The target is a thioredoxin domain-containing protein from Leptolyngbyaceae.

Target sequence: MTHNRDYNFLFVPPSVRDHIQGVLNAAVVLVMYADYECFQSANMYRLIKAAQQQLRVSFRENDLCFIFRHFPQVQIHPHAQRAAEAAEAAATQSQFWQMHEMLDRFKFIPL

Starting nanobody, numbered sequentially along its chain: EVQLVESGGGVVQPGGSLRLSCVASRILDDLYLLAWYRQTPGNQRDWLATISGLGLTLYADSVKGRFTVSRDNAKNTVYLQMNSLRPEDTALYYCRDVLRGYWGQGTLVTVSS

Co-folded model of the target and the binder:
């Protein structure tokens, strides 16, 4: 596995605006385009968290890089855009992942 | 539509405390996210704190440990308790229904000697 991976193969390569957990030269770079009102996004996020935990206890956390990107489906989800904006507002205060967790938990409440 | 009305602003000396209130025109249920922001002239509104319908809270690093958000659902009210106030806390304070996008009209806090 290379440490200086060329990201030209990604349609949108990583940038300073991305929300990243892990190292960009990991064996696997997983980019999730997600919507805070989408149950499939929430399920995938929980699977990613479980995988990260298993890698951590095996001292392999550097094998997976997780990149989160907003993809609010504004035509069908009336609150998704504003949820993404709230996460970005918190990001300006170094609280992106904390707000992300709050927003992710919100959608587990029946509407 | 929901209307939000902030109150509790005023003039306070450095080191002082104030409690802001945000009263909602509809019942605050488990599905709300209500946040406090502040704005100084010529700047964007800065996020400060959020409280969920389940009582989860989150704070901006700039106010963590000094500000506390809480709720009273019987009164449809969310509070911002501000302690150890500093001159840089002088601003217009807004509450927001985050997911529905509504803003209150703001309440002014001035921290000066």
């Amino acid at each position: 596995m290379t440490h200086n991976r060329d990201y030209n193969f990604l349609f949108v390569p990583p940038s300073v605006r991305d929300h990243i957990q892990g190292v960009l030269n990991a064996a696997v770079v997983l980019v999730m385009y997600a919507d805070y009102e989408c149950f499939q996004s929430a399920n995938m996020y929980r699977l990613i968290k479980a995988a990260q935990q298993q890698l951590r206890v095996s001292f392999r956390e550097n094998d997976l890089c997780f990149i989160f990107r907003h993809f609010p489906q504004v035509q069908i989800h009336p609150h998704a855009q504003r949820a993404a904006e709230a996460a970005e507002a918190a990001a300006t205060q170094s609280q992106f992942w904390q707000m992300h967790e709050m927003l992710d938990r919100f959608k587990f409440i029946p509407l | 539509e929901v209307q939000l009305v902030e109150s509790g602003g005023g003039v306070v000396q450095p080191g002082g405390s104030l409690r802001l209130s945000c009263v909602a025109s509809r019942i605050l249920d488990d599905l709300y996210l209500l946040a406090w922001y502040r704005q100084t002239p010529g700047n964007q509104r800065d996020w400060l704190a959020t409280i969920s319908g389940l009582g989860l809270t989150l704070y901006a690093d700039s106010v963590k440990g000094r500000f506390t958000v809480s709720r009273d659902n019987a009164k449809n009210t969310v509070y911002l308790q501000m302690n150890s106030l500093r001159p840089e806390d002088t601003a217009l304070y807004y509450c927001r229904d985050v997911l529905r996008g509504y803003w209150g009209q703001g309440t002014l806090v001035t921290v000066s000697s």

Every structure and binding effect described here is inferred by computation rather than measured.

In the starting binder, the first parent sequence, Leu33 rests against the target's Met102 and Phe106, and Gly101 grazes its Arg82. Is Leu33→Arg/Gly101→Asp an upgrade for binding?

No, it is predicted to be a severe downgrade, with no reliable bound pose. Placing a charge against two hydrophobic side chains is a likely cause, though the glycine edit may share the blame.

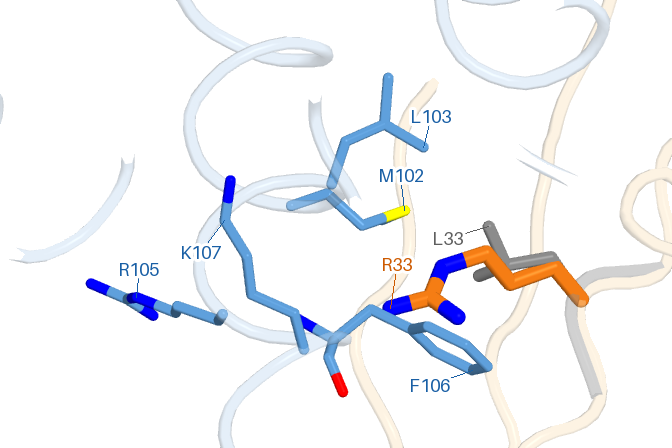
Leu33→Arg is overlaid on the parent pose near target Met102 and Phe106, with the old side chain gray, the new one orange and target residues blue. Here and below, any dashes link polar atoms that lie close in one sampled model; the text goes by what most predictions agree on, which may be fewer bonds.

Binder Thr50 lies against target Met102, while Arg100 brushes the target's His79 and Arg82. Does the Thr50→Ile/Arg100→Glu mutant hold on more tightly?

Seemingly yes, in the model, and it becomes the parent sequence. Ile50 reaches target Met99 as well as Met102, and Glu100 hydrogen-bonds to target His79. Isoleucine suits the nonpolar methionines, and glutamate replaces a positive charge near an arginine, so either edit could account for the gain.

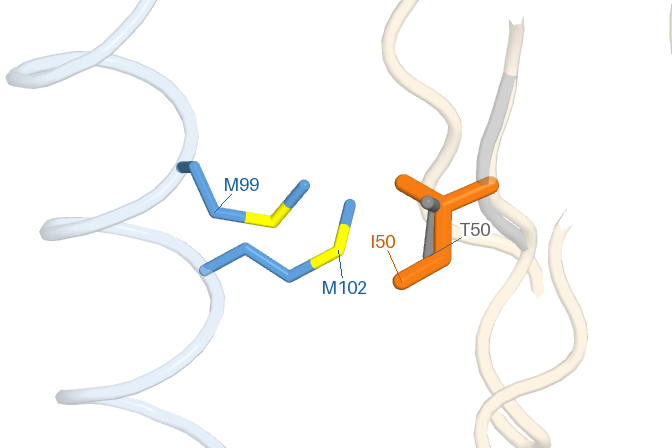
Thr50→Ile is shown with target Met99 and Met102.

Binder Leu54, in CDR2, makes no lasting contact with the target. Is Leu54→Arg harmful or helpful to the complex?

Neither; the computed effect is roughly neutral, and the edit is not kept. Arg54 only skims the target's Phe106, Ile109 and Leu111, apparently too lightly to matter.

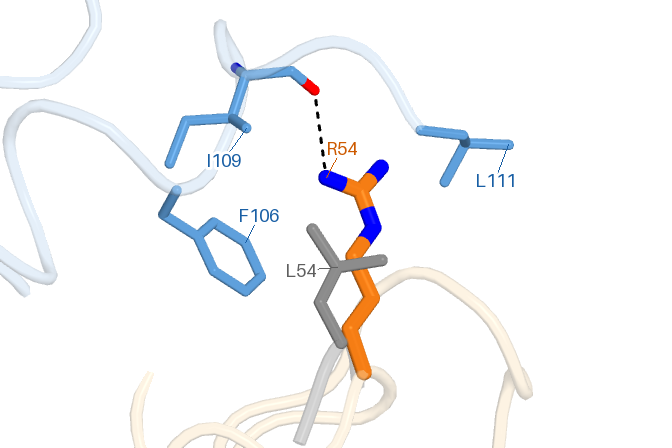
Leu54→Arg is shown with target Phe106, Ile109 and Leu111.

Binder Leu33 leans on target Phe106, while Tyr59 and Gly101 lightly touch the target's Gln95 and Arg82, respectively. Is Leu33→Arg/Tyr59→Arg/Gly101→Asn worth pursuing?

No, it is predicted to bind far worse, and no convincing complex emerges. Arg33 recurs from the first mutant, which suggests that this hydrophobic spot tolerates charge poorly, although neither mutant isolates that edit.

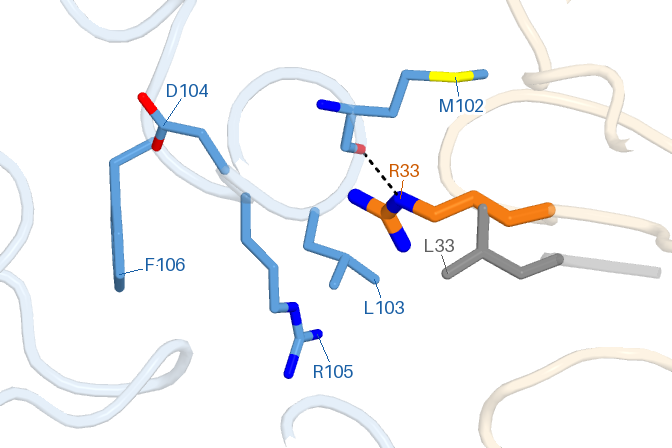
Leu33→Arg is shown with the target stretch from Met102 to Phe106.

In the binder's CDR2, Leu56 grazes target Met102, and Leu58 nestles against the target's Gln95, Gln98 and Met99. Is Leu56→Tyr/Leu58→Asp a stronger binder?

No, it is expected to be much weaker, and its position on the target is uncertain. A short, charged aspartate is probably a poor substitute for leucine beside methionine, and the bulkier tyrosine may add to the trouble.

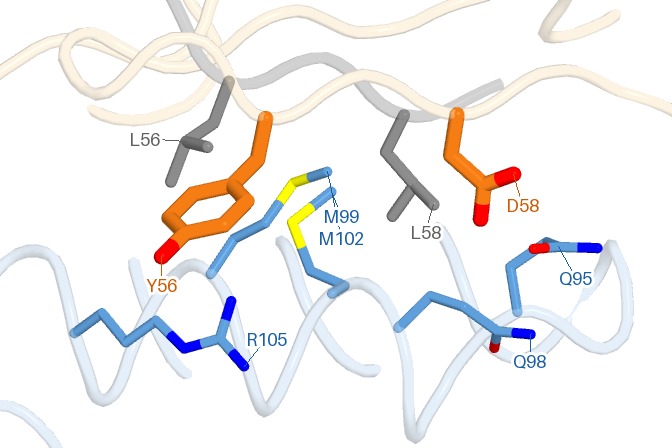
Leu56→Tyr/Leu58→Asp is shown with target Gln95, Gln98, Met99 and Met102.

The parent sequence still has Leu58 against the target's Gln95, Gln98 and Met99. Is Leu58→Pro alone an upgrade?

No, the prediction is a large downgrade, without a dependable pose. Proline has less reach than leucine and also constrains the backbone. Both replacements at position 58 remove a sizeable nonpolar side chain, suggesting that its packing matters.

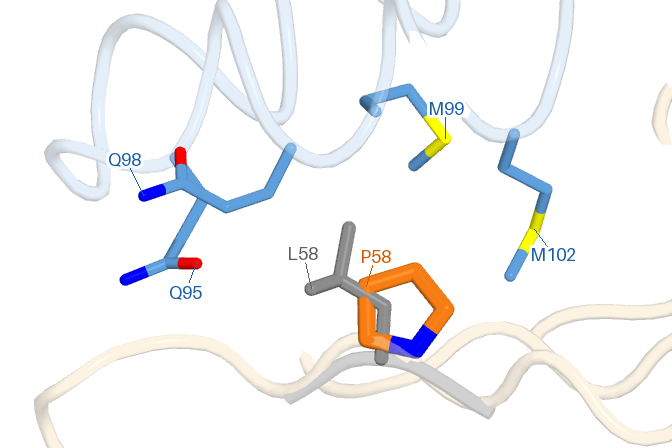
Leu58→Pro is overlaid on the parent pose near target Gln95, Gln98, Met99 and Met102.

Binder Leu31 contacts target Lys107, Leu33 meets target Phe106, and Leu99 in CDR3 sits against the target's His79, Phe106 and Phe108 while its backbone hydrogen-bonds to Arg82. Does Leu31→Phe/Leu33→Gly/Leu99→Val hold the target more tightly?

Seemingly not; its predicted grip loosens greatly, and it cannot be placed with confidence. Shortening binder residues 33 and 99 would strip packing from target Phe106, a plausible cause, though the three edits cannot be separated.

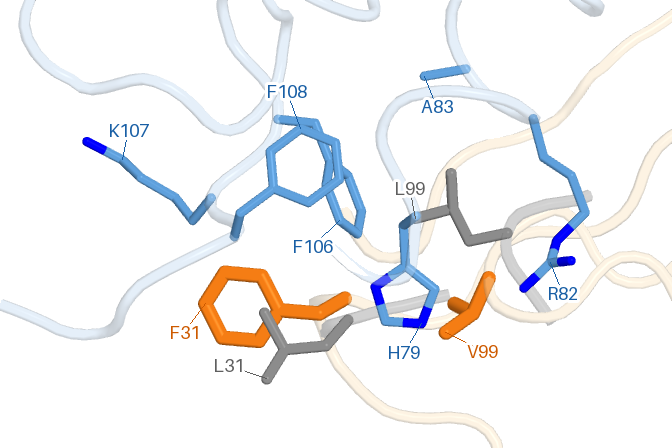
Leu31→Phe/Leu99→Val is overlaid on the parent pose near target His79, Phe106, Lys107 and Phe108.

In the binder's CDR3, Arg96 and Val98 both brush target Arg82, and the valine also grazes target Ala86. Is Arg96→Glu/Val98→Ala harmful or helpful?

Harmful, by the prediction. An acid near an arginine looks attractive, but Glu96 finds no steady partner, and Ala98 keeps only the faint touch on target Arg82. Binder Tyr37 gains packing on target Ala89, while Leu31 leaves target Lys107 and Leu99 loses its backbone hydrogen bond. The original pair may help position CDR3.

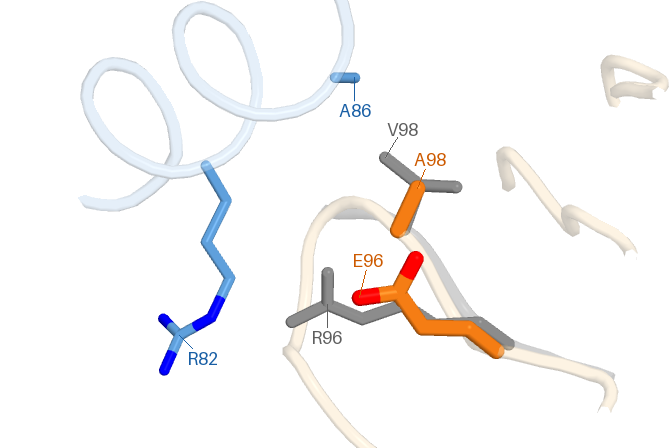
Arg96→Glu/Val98→Ala is shown with target Arg82 and Ala86.

Binder Leu31 in CDR1 rests on target Lys107, whereas Leu34 and Leu54 have no steady target contacts. Is Leu31→Trp/Leu34→Met/Leu54→Arg worth pursuing?

Yes, it is predicted to bind better, and all three edits enter the parent sequence. Trp31 spreads across the target's Phe106, Ile109 and Pro110, Arg54 lies against its Pro110 and Leu111, and Met34 stays out of contact. Binder Ser52 and Leu56 also close in on target Leu111, the serine hydrogen-bonding to its backbone. Since Arg54 alone is neutral, the broad tryptophan ring may hold the target's terminal loop where CDR2 can reach it, though no mutant tests that edit by itself.

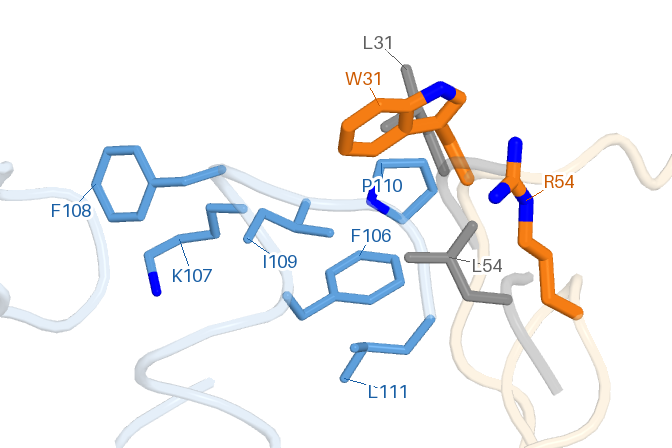
Leu31→Trp/Leu54→Arg is shown with the target stretch from Phe106 to Leu111.

Binder Leu33 still presses on target Phe106, and Tyr59 just reaches target Gln95. Is Leu33→Ile/Tyr59→Ile a stronger binder?

No, it is modelled as weaker. Ile33 retains the phenylalanine contact, and new backbone hydrogen bonds link binder Ile59 and Asp61 to target Gln95, and Ser62 to target Gln93. Binder Leu56 does lose target Leu111, but the contacts do not clearly explain the decline.

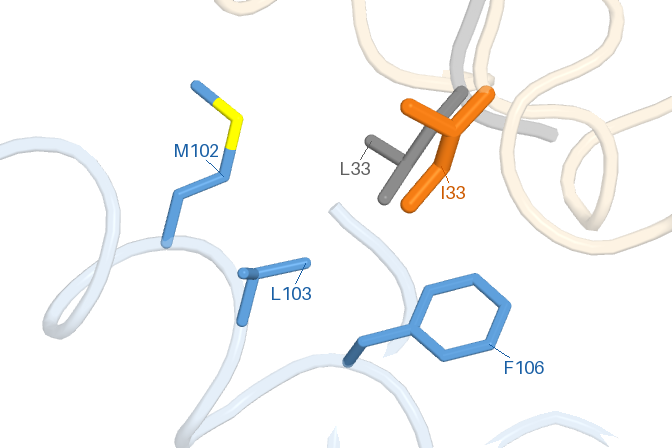
Leu33→Ile is shown with target Met102, Leu103 and Phe106.

Binder Trp31 covers the target's Phe106, Ile109 and Pro110, and Gly55 grazes its Leu111. Is Trp31→Val/Gly55→Leu an upgrade over the parent sequence?

No, it is a predicted downgrade. Val31 only brushes target Phe106, and Leu55 finds no lasting contact. Binder Leu99 regains target Phe108, but Ser52 and Leu56 let go of target Leu111, consistent with a large ring at position 31 steadying that loop.

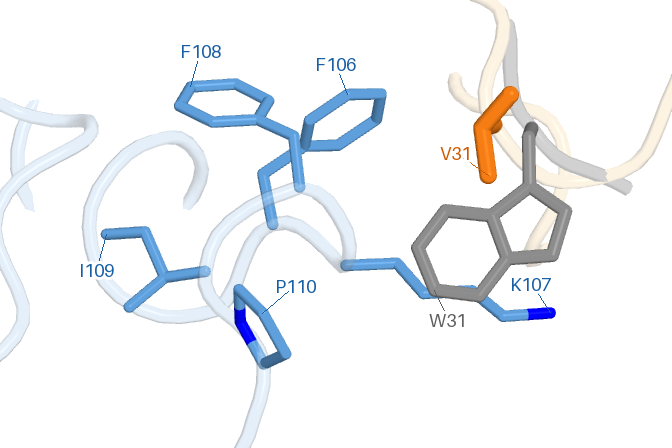
Trp31→Val is shown with the target stretch from Phe106 to Pro110.

With binder Trp31 on that same patch, Arg54 lies against the target's Pro110 and Leu111, and Glu100 lightly touches its His79 and Arg82. Does Trp31→Leu/Arg54→Phe/Glu100→Arg hold on more tightly?

Seemingly not; its computed grip loosens. Leu31 contacts target Ile109 and Leu111, Phe54 has no steady partner, and Arg100 keeps the same faint contacts. Binder Ser52 and Leu56 again release target Leu111. Both a poorer hold on the loop and a positive charge near target Arg82 may contribute.

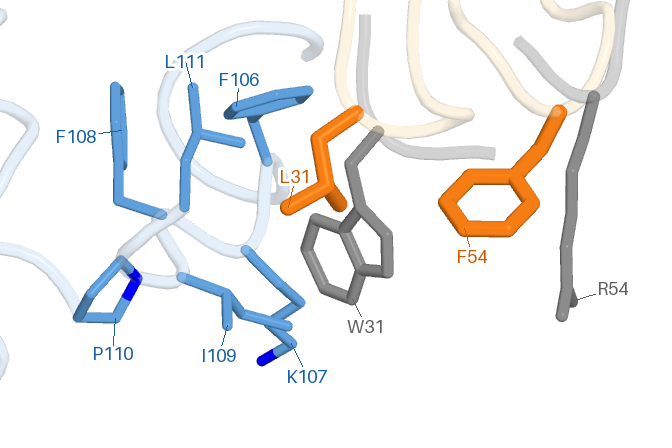
Trp31→Leu/Arg54→Phe is shown with the target stretch from Phe106 to Leu111.

Binder Ser52 touches target Leu111 and hydrogen-bonds to its backbone, while Trp31 spans the target's Phe106, Ile109 and Pro110. Is Trp31→Tyr/Ser52→Met harmful or helpful?

Harmful, in the model. Tyr31 keeps only target Ile109, and Met52 turns to target Met102 and Phe106. Binder Arg54 and Leu56 both lose target Leu111, and Ser62 loses its hydrogen bond to target Gln93. A smaller ring and a missing hydroxyl probably leave the terminal loop less well held.

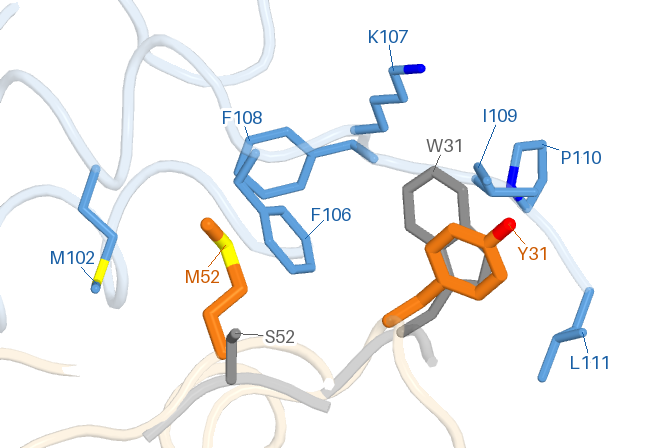
Trp31→Tyr/Ser52→Met is shown with target Met102, Phe106, Ile109, Pro110 and Leu111.

Binder Glu100 makes only glancing contact with the target's His79 and Arg82. Is Glu100→Ser worth pursuing?

No, it is expected to bind far worse, even though Ser100 forms a backbone hydrogen bond to target Arg82. Losing a negative charge near that arginine may matter, but the contacts do not explain so large a drop, especially as the earlier mutant restoring Arg100 loses less.

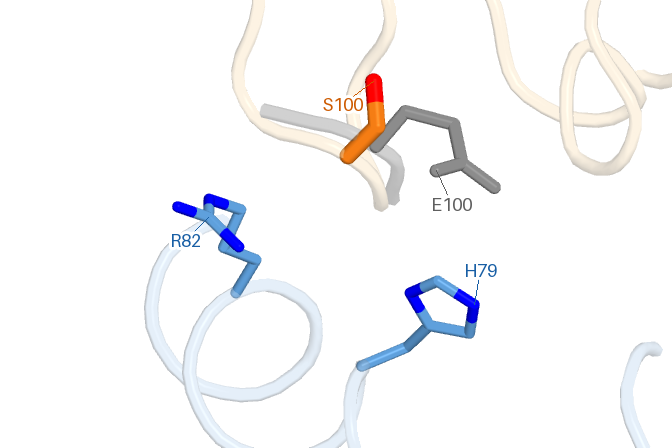
Glu100→Ser is shown with target His79 and Arg82.

Binder Tyr32, between Trp31 and Leu33 in CDR1, only skims target Phe106. Is the Tyr32→Ser mutant a stronger binder?

Yes, it is predicted to be stronger, and it becomes the parent sequence. Ser32 touches the target just as lightly, but Trp31 adds target Phe108 and Ser52 adds target Phe106. Binder Arg96 no longer sits so close to the like charge of target Arg82, though Ser62 loses its hydrogen bond to target Gln93. The benefit seems indirect, perhaps because a smaller residue lets its neighbours settle.

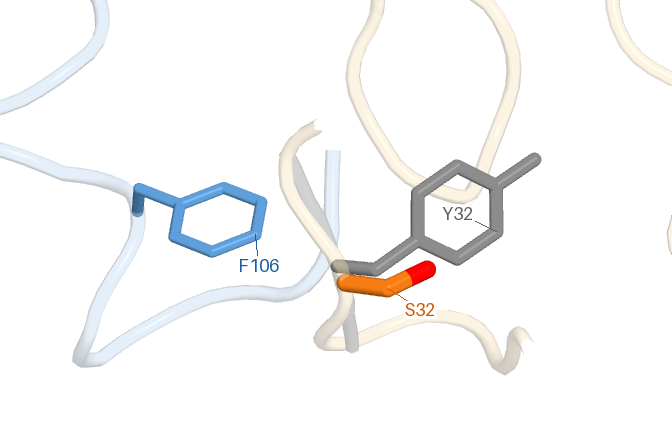
Tyr32→Ser is shown with target Phe106.

Binder Ser52 now fits against the target's Phe106 and Leu111, hydrogen-bonded to the latter's backbone. Is Ser52→Met alone an upgrade?

No, it is computed to be a steep downgrade, with no trustworthy pose. Methionine is longer and has no hydroxyl to make that bond, so both mutants carrying it point to a need for a small polar residue here.

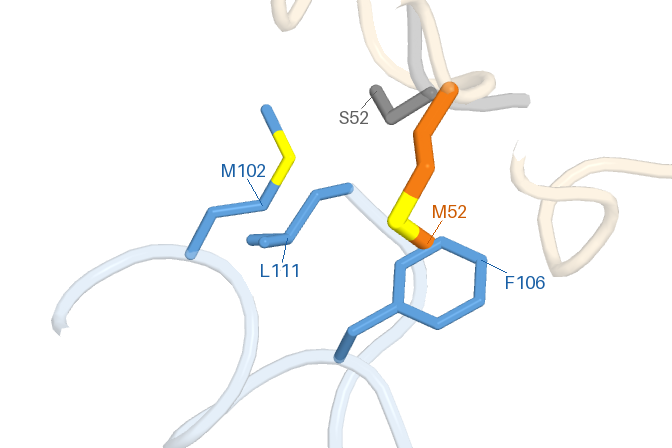
Ser52→Met is overlaid on the parent pose near target Met102, Phe106 and Leu111.

Binder Leu33 remains against target Phe106, with Gly101 at the edge of target Arg82. Does Leu33→Ile/Gly101→Leu hold the target more tightly?

Seemingly not; its modelled grip loosens sharply, and no clear binding pose remains. The earlier Ile33 mutant keeps its pose, so suspicion falls on position 101, where glycine may provide room or backbone flexibility. However, every mutant that replaces this glycine also changes Leu33.

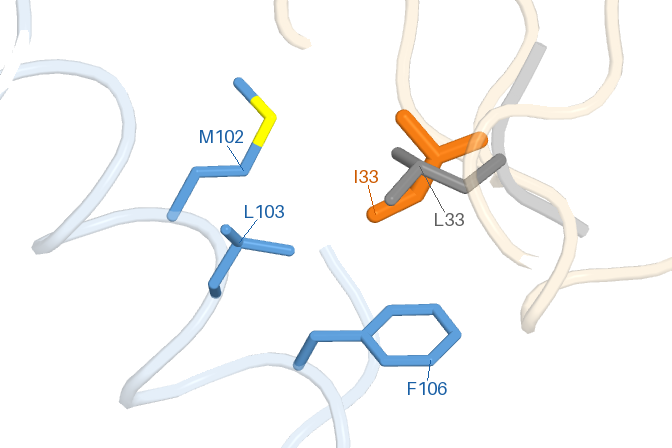
Leu33→Ile is shown with target Met102, Leu103 and Phe106.

Binder Arg96 grazes the target's Arg82 and Glu85, and Val98 grazes its Arg82 and Ala86. Is Arg96→Tyr/Val98→Ser harmful or helpful?

Very harmful, by the prediction. Both new residues merely brush target Arg82, while binder Trp31 loses the target's Phe108, Ile109 and Pro110. As with the previous edits to this pair, contacts elsewhere suffer, suggesting that one or both positions support the binder's loops.

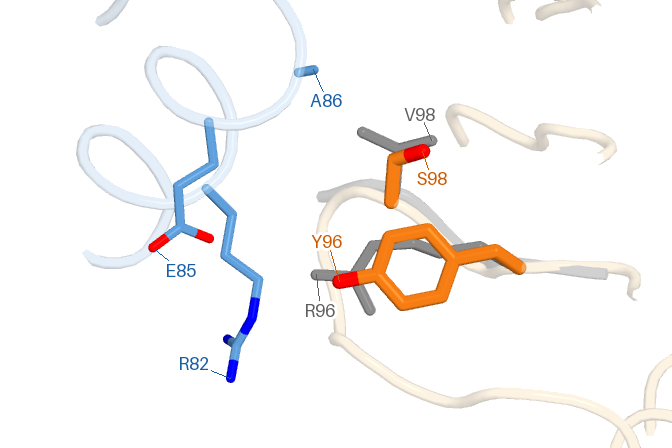
Arg96→Tyr/Val98→Ser is shown with target Arg82, Glu85 and Ala86.

The best design overall carries Leu31→Trp/Tyr32→Ser/Leu34→Met/Thr50→Ile/Leu54→Arg/Arg100→Glu. It is predicted to bind far better than the starting nanobody, with a confidently modelled interface.

Final sequence: EVQLVESGGGVVQPGGSLRLSCVASRILDDWSLMAWYRQTPGNQRDWLAIISGRGLTLYADSVKGRFTVSRDNAKNTVYLQMNSLRPEDTALYYCRDVLEGYWGQGTLVTVSS

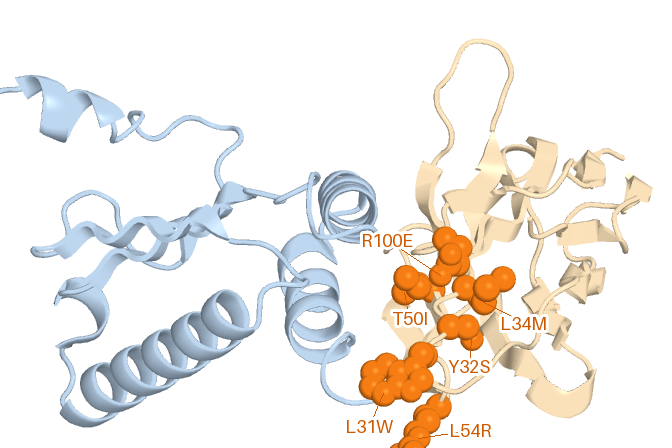
The whole final complex shows the target in pale blue and the binder in pale orange, with side chains that differ from the start as orange spheres.

The predictions favor a binder that covers the target's helices with nonpolar side chains: Leu33 and Leu99 on target Phe106, Ile50 and Leu58 on target Met99 and Met102, and the unedited framework Trp47 around target Ala89 and Ala90. They also favor holding the target's terminal loop, Lys107 to Leu111, with a broad ring at binder position 31, a small hydrogen-bonding serine at 52, and packing from Arg54 and Leu56. Serine is preferred to tyrosine at binder position 32, and glutamate is preferred at 100, beside the target's His79 and Arg82.

They disfavor proline at binder position 58, methionine at 52 and serine at 100. Less certainly, because the edits come in combinations, they argue against charge at 33 or 58, a smaller residue at 31, and replacing Gly101 or the Arg96 and Val98 pair, however lightly these last three touch the target.